# A nanobody against an archaeal exosome protein

The target was an exosome protein from a Nitrososphaerales archaeon.

Target sequence: MNFSSIEITWLVHATENGDRIVKNLVELFLLSKDSIESYDLKGHFGNPILFHRARLTGDEADKFVYSLFSSLSDTNKKVLNLELSKYLDEHGALYIRIDKQSLCEGKVGMSEVDTIRIRLKPRSGLKPHKKLEYYRRLLS

Starting nanobody, numbered sequentially along the chain: QVQLQESGGGLVQAGGSLRLSCAASGNISGIYNMGWYRQAPGKEREFVAGIIRGATFYADSVKGRFTISRDNAKNTVYLQMNSLKPEDTAVYYCAAKKQGLVGYYWGQGTQVTVSS

Predicted complex (target, then binder):
Amino acid sequence: MNFSSIEITWLVHATENGDRIVKNLVELFLLSKDSIESYDLKGHFGNPILFHRARLTGDEADKFVYSLFSSLSDTNKKVLNLELSKYLDEHGALYIRIDKQSLCEGKVGMSEVDTIRIRLKPRSGLKPHKKLEYYRRLLS
Amino acid sequence: QVQLQESGGGLVQAGGSLRLSCAASGNISGIYNMGWYRQAPGKEREFVAGIIRGATFYADSVKGRFTISRDNAKNTVYLQMNSLKPEDTAVYYCAAKKQGLVGYYWGQGTQVTVSS
Repeated sequence: MNFSSIEITWLVHATENGDRIVKNLVELFLLSKDSIESYDLKGHFGNPILFHRARLTGDEADKFVYSLFSSLSDTNKKVLNLELSKYLDEHGALYIRIDKQSLCEGKVGMSEVDTIRIRLKPRSGLKPHKKLEYYRRLLS
Repeated sequence: QVQLQESGGGLVQAGGSLRLSCAASGNISGIYNMGWYRQAPGKEREFVAGIIRGATFYADSVKGRFTISRDNAKNTVYLQMNSLKPEDTAVYYCAAKKQGLVGYYWGQGTQVTVSS
């Protein structure tokens, strides 16, 4: 097990179908609905926004990782592999962003705006080159 | 565009074994997840076992009794079911996922009946 935790977050704006997003995330990533926490946030000027978070560890995190990297298109995996450092933070955590609109349409794509944000936190004690080696293996 | 064909179902006494097979055909490029679901009469379809890029996953109710495996050359997944119980009686469906898509492809189902 190479990840200590996986964090998945997304926003639902007042005009969006949040249940459809959850349904497709559960089906795509094999999530438990019980693992999803929801928070009512006020956006700018008090507009209602729901914030959702799922945090996975152990076997659930492993299942999620295999599902995530296997569901990505060859094109998306190639982009991630070529530009890997762009998606890492200073601690070697990997960030992947899935397009919400595509997800609502039953498709898996990456984007930079209005996304499902996925943070993959590597286990402590991994050397930087081992983290990179593992990410590249997942992307191959 | 993807067709899944199950085989190997049947009637077996409690404690017995069955081996299910599911062959994928058609436009099979990009299939990464294959597995089994089951549905007993009057109940919801439930996950049984799956294989994703060589990693295997099982429902708690079948761990230690069922084993999933895949022959990549034949695009076929197998479910070895041992120590069968009457509560395993159900229609077993093969399921597959394809890169870039959320949903499942489903087979027609094969009946497994475990008598006491």

Nothing here was measured in the laboratory: all structures and binding effects are computed predictions.

## CDR3 and its neighbours

The first design made the swap Gly100→Glu in the binder's CDR3, and it was superior to the starting nanobody by the score. Glycine had formed backbone-to-backbone hydrogen bonds with target Ser71 and Val108. Glutamate kept both and also rested against target Ser73, while binder Gln99 gained packing with target Leu72 and Ser73. The long side chain probably added contact with this target loop without disturbing the backbone pairing. Glu100 was carried forward.

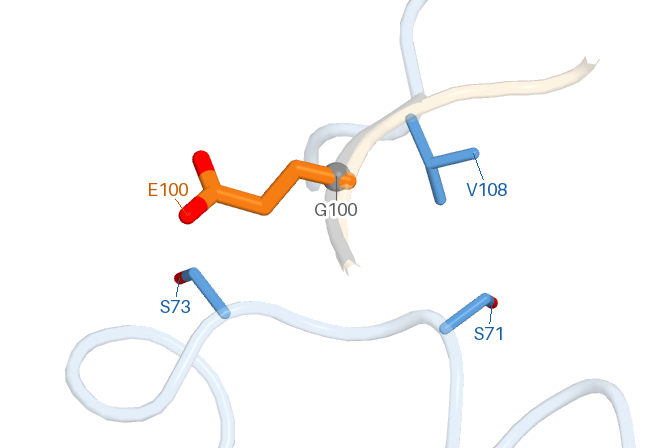
Gly100→Glu beside target Ser71, Ser73 and Val108, with the old side chain in gray, the new one in orange and target residues in blue. These views use one predicted model apiece and draw its polar contacts as dashes; only those that persist from model to model count as bonds in the text.

Phe57→Asp + Leu101→Trp, in CDR2 and CDR3 respectively, gave a design far inferior to the best design so far. Phe57 had lain against target Asp62 and Lys63, whereas Leu101 had only grazed target Leu28, Gly106, Lys107 and Val108. After the swaps, no reliable placement of the binder emerged. A carboxylate near target Asp62 could have been repelled, or the bulky indole could have crowded CDR3, but the two effects could not be separated. Neither swap was kept.

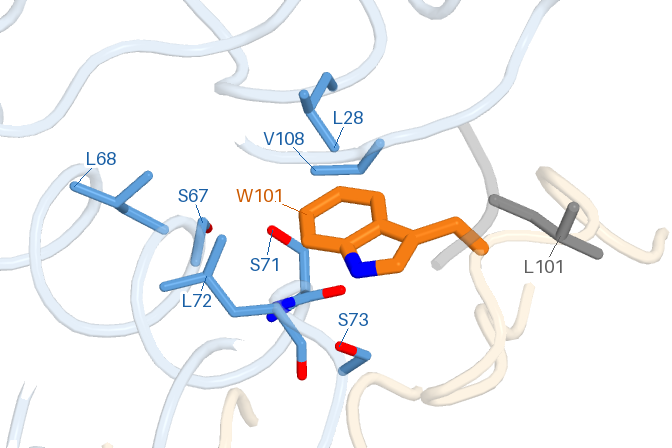
Leu101→Trp, with the variant laid onto the earlier pose, among target Leu28, Ser67, Leu68, Ser71, Leu72, Ser73 and Val108.

With Lys98→Arg in CDR3, the design was superior by a wide margin. Neither lysine nor arginine held a steady contact with the target, so the changes lay elsewhere. Binder Lys97 exchanged its hydrogen bond to the backbone of target Glu27 for one to target Ser71. Binder Tyr37 gained packing on target Leu30, and binder Arg53 bonded to the backbone of target Leu138, while binder Tyr32 left target Ser70 and Ser71. Arginine may have altered how the loop sat, though the contacts did not explain the size of the gain. Arg98 joined Glu100 in the best design so far.

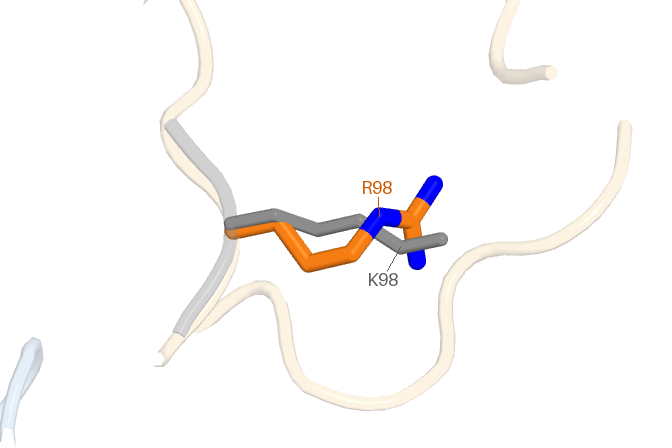
Lys98→Arg, with no target residue close enough to be drawn.

## CDR2 and CDR3 around target residues 66 to 74

Ala55→Val in CDR2 left the score essentially level. Both side chains packed against target Tyr66. Elsewhere, binder Val102 picked up contact with target Lys107, and binder Asp60 came near the like-charged target Asp59. There was apparently room for two more methyl groups, but no net benefit from them in this pose. The best design so far retained alanine.

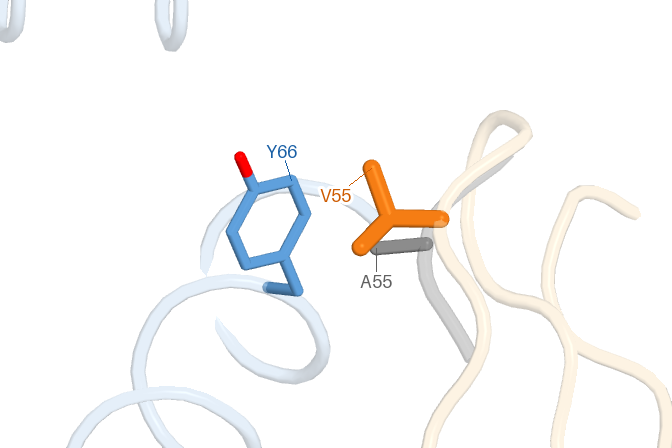
Ala55→Val next to target Tyr66.

The design carrying Gln99→Arg in CDR3 was far inferior by the score. Glutamine had hydrogen-bonded to the backbone of target Leu72 and to Asp74, and had packed on Ser73. With arginine, the complex could not be modelled with confidence. A nearby aspartate might seem to invite a positive charge, but target Lys77 also lay close by, and the longer side chain probably could not reproduce the compact amide's bonding geometry. Gln99 stayed.

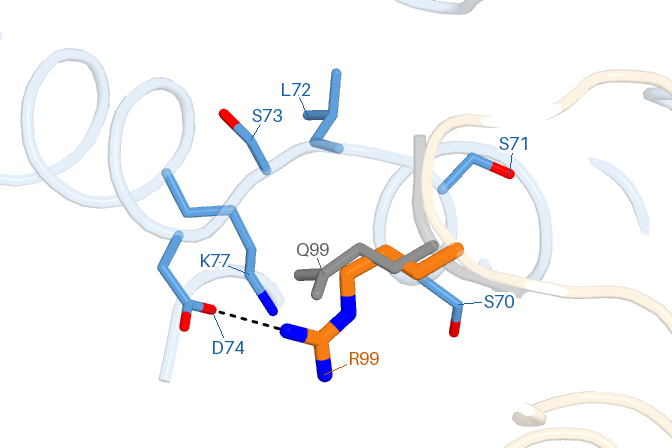
Gln99→Arg beside target Ser70, Ser71, Leu72, Ser73, Asp74 and Lys77.

Ile52→Asp, in CDR2, produced a markedly inferior design. Isoleucine had packed on Tyr66 and Ser67 of a target helix, while aspartate only brushed target Ser70. The binder shifted, and its Arg53 lost both its packing on target Ser70 and its hydrogen bonds to the backbone of target Leu138 and Ser140. Removing a carboxylate from water is costly, and an aromatic surface offers little in return, which likely explains the retreat. The swap was discarded.

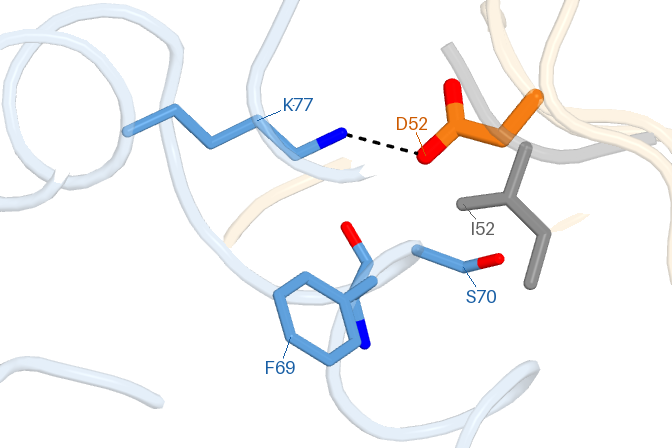
Ile52→Asp, with the old binder laid onto the new pose, near target Phe69, Ser70 and Lys77.

Shortening a CDR3 side chain through Glu100→Asp also made the design far inferior. The backbone hydrogen bonds to target Ser71 and Val108 disappeared, leaving only glancing contact with those residues and with target Leu72 and Ser73. The pose moved: binder Asn33, Met34 and Phe47 found contacts at target Tyr66 or Ser70, while binder Tyr37, Ile52 and Arg53 each lost packing. Since the charge was unchanged, geometry was the likelier cause. Aspartate holds its carboxylate close to the main chain, where it may disrupt a pairing that both glycine and glutamate allowed. Glu100 remained.

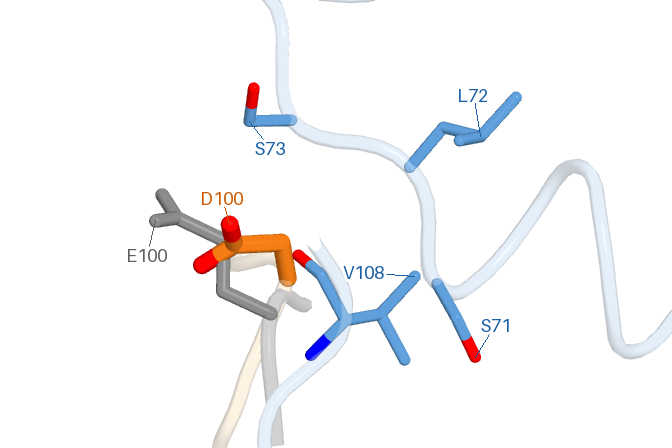
Glu100→Asp beside target Ser71, Leu72, Ser73 and Val108.

The score placed the CDR3 pair Glu100→Gly + Tyr104→Phe as greatly inferior to the best design so far. Glycine preserved the two backbone bonds but gave up the packing on target Ser73. Phe104 still lay against target Glu27, as tyrosine had, and added a backbone hydrogen bond to it and contact with target Leu30. Binder Lys97 returned from target Ser71 to Glu27, and binder Tyr37 came off target Leu30. Undoing the earlier glutamate swap plausibly contributed, but the role of the missing tyrosine hydroxyl was not isolated. Both swaps were dropped.

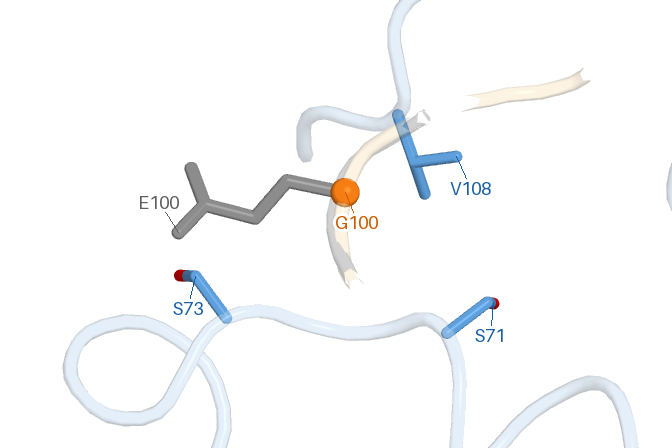
Glu100→Gly near target Ser71, Ser73 and Val108.

## The surface around target Tyr66 and Leu138

Two CDR2 swaps, Ile52→Leu + Ala55→Val, together yielded a design that was superior by the score. The binder settled into a different pose. Where isoleucine had touched target Tyr66 and Ser67, leucine reached Tyr66, Phe69 and Ser70, and position 55 moved from target Tyr66 to Arg137. In CDR1, Asn33 now packed on target Tyr66 and Ser70, and the backbone of Met34 hydrogen-bonded to that tyrosine. Binder Arg53 lost contacts with target Ser70 and Leu138, and binder Phe57 left target Asp62.

Valine alone had made no difference, which pointed to leucine or to the combination. Leucine branches farther from the backbone than isoleucine and may have fitted this nonpolar patch more closely. Both swaps entered the best design so far.

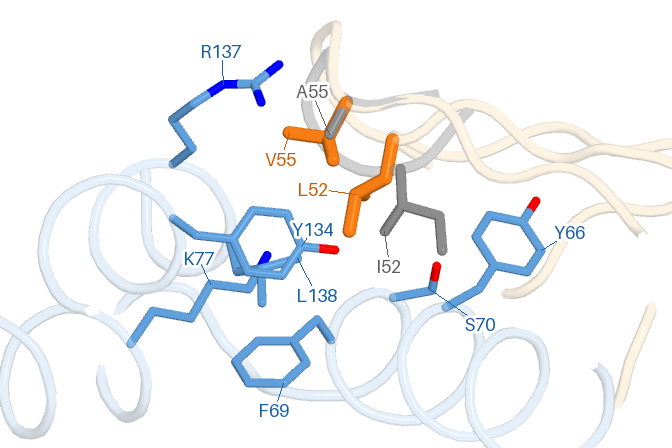
Ile52→Leu + Ala55→Val, with the old binder laid onto the new pose, near target Tyr66, Phe69, Ser70, Lys77, Tyr134, Arg137 and Leu138.

Phe57→Ala in CDR2 was far inferior to that design. In the new pose, the phenyl ring had covered target Val65, Tyr66 and Leu138, and with alanine no dependable binding arrangement was found. A methyl group presumably could not span this hydrophobic patch, so phenylalanine was retained.

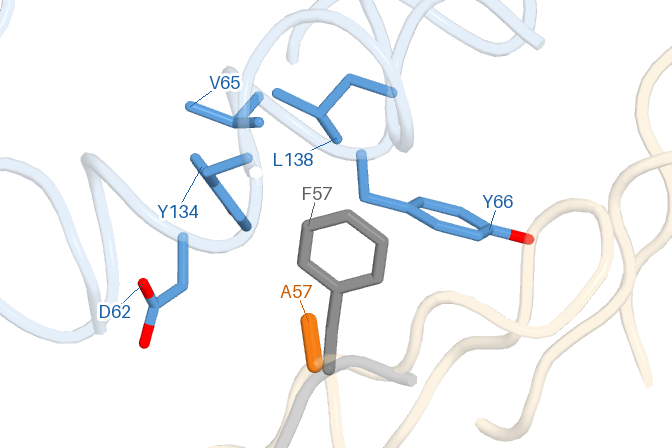
Phe57→Ala facing target Asp62, Val65, Tyr66, Tyr134 and Leu138.

Enlarging a side chain in each of CDR2 and CDR3, Phe57→Trp + Val102→Leu, resulted in a much inferior score. Tryptophan kept the ring's three target partners and added Asp62. Leu102 kept valine's packing on target Asn24, Leu28 and Gly106 and its backbone bond to Gly106, but no longer touched Glu27. Binder Asn33 gained hydrogen bonds to target Ser70, while binder Leu52 lost that residue and binder Tyr104 lost packing on target Leu28. The added bulk may have unsettled neighbouring contacts, although neither swap could be blamed individually. The pair was not adopted.

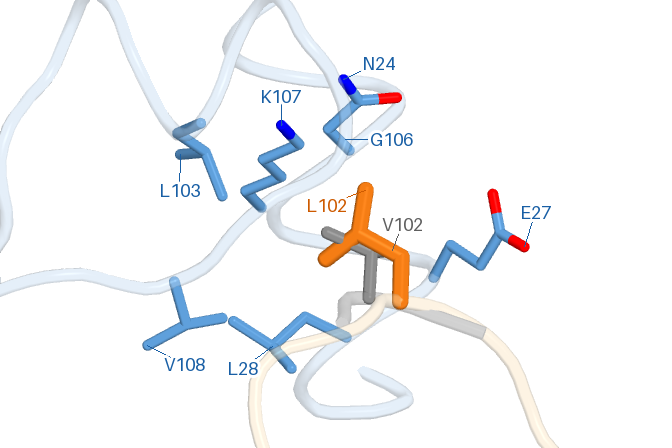
Val102→Leu among target Asn24, Glu27, Leu28, Leu103, Gly106, Lys107 and Val108.

For Val55→Trp in CDR2, the score was again far inferior. Tryptophan packed on target Arg137 just as valine had. Farther away, the backbone of binder Gly35 lost its hydrogen bond to target Tyr66, and binder Lys97 went from bonding with target Ser71 to merely touching it. An indole can stack favorably on arginine, but here its size may have nudged the binder out of register. Val55 stayed in place.

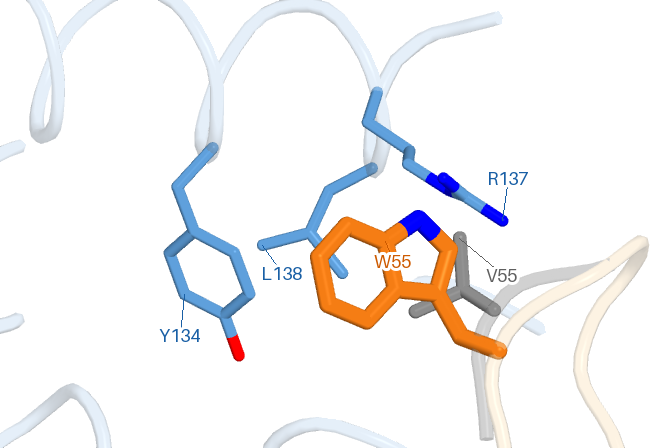
Val55→Trp beside target Tyr134, Arg137 and Leu138.

Phe57→Leu kept this CDR2 position hydrophobic, and the design came out inferior by a large margin. Leucine touched target Asp62 and Tyr66 but missed Val65 and Leu138, and binder Arg53 lost its bond to the backbone of target Ser140. Hydrophobicity alone seemed insufficient without the reach and flat shape of the ring. The swap was set aside.

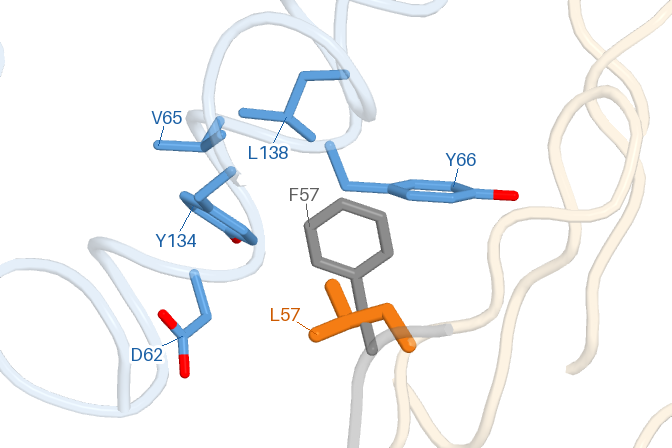
Phe57→Leu near target Asp62, Val65, Tyr66, Tyr134 and Leu138.

A design with Phe57→Ser likewise proved far inferior by the score. The packing on target Val65, Tyr66 and Leu138 gave way to a prediction with no trustworthy pose. Small and polar, serine probably left the patch uncovered, as alanine had. Phe57 was kept.

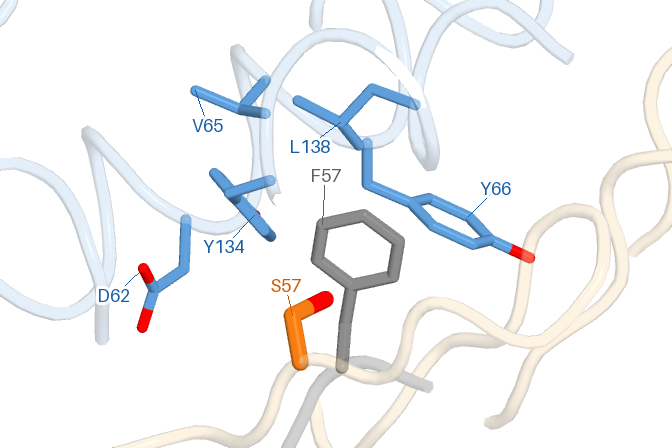
Phe57→Ser opposite target Asp62, Val65, Tyr66, Tyr134 and Leu138.

In CDR1, Asn33→Asp made the design substantially inferior. Both residues packed on target Tyr66 and Ser70, but binder Leu52 lost contact with target Ser70, and binder Lys97 traded its hydrogen bond to target Ser71 for simple packing. Because the two side chains are nearly the same shape, the likely cost was a partly buried charge or the loss of the amide's hydrogen-bond donor. Asparagine remained.

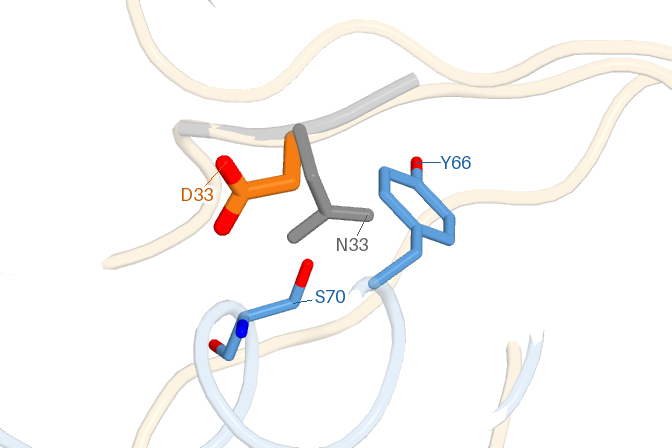
Asn33→Asp against target Tyr66 and Ser70.

## The interface as a whole

The best design overall carried Ile52→Leu + Ala55→Val + Lys98→Arg + Gly100→Glu. It was far superior to the starting nanobody by the score, and its interface was predicted with confidence.

Final sequence: QVQLQESGGGLVQAGGSLRLSCAASGNISGIYNMGWYRQAPGKEREFVAGILRGVTFYADSVKGRFTISRDNAKNTVYLQMNSLKPEDTAVYYCAAKRQELVGYYWGQGTQVTVSS

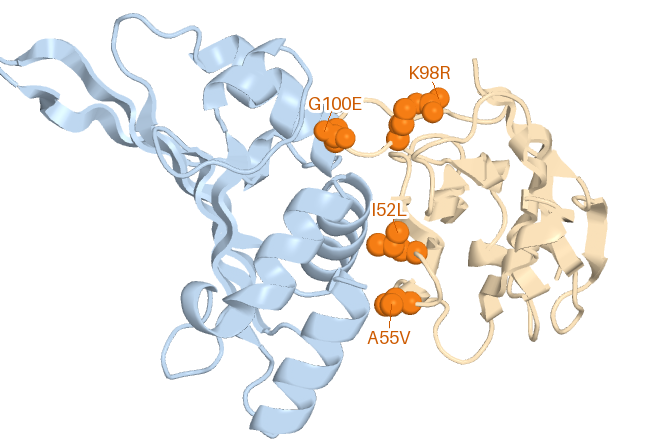
The final complex, with the target in pale blue, the binder in pale orange and side chains that differ from the start as orange spheres.

The predictions favor a binder that closely covers the target helix bearing Tyr66 and Ser70. That means phenylalanine at binder position 57 to span target Val65, Tyr66 and Leu138, a nonpolar residue such as leucine at 52, a neutral amide at 33 and a small side chain at 55. The backbone of binder Met34 and Gly35 also bonds to target Tyr66.

In CDR3, they favor Gln99 for its hydrogen bonds to target Leu72 and Asp74, and Glu100, which pairs through its backbone with target Ser71 and Val108 while reaching Ser73. Arg98 is preferred to lysine, apparently through an indirect effect. Binder Val102 and Tyr104 cover the region around target Leu28, though neither was varied alone.

The predictions argue against aspartate at binder positions 33, 52 and 100, arginine at 99, tryptophan at 55, and smaller, nonaromatic replacements for Phe57.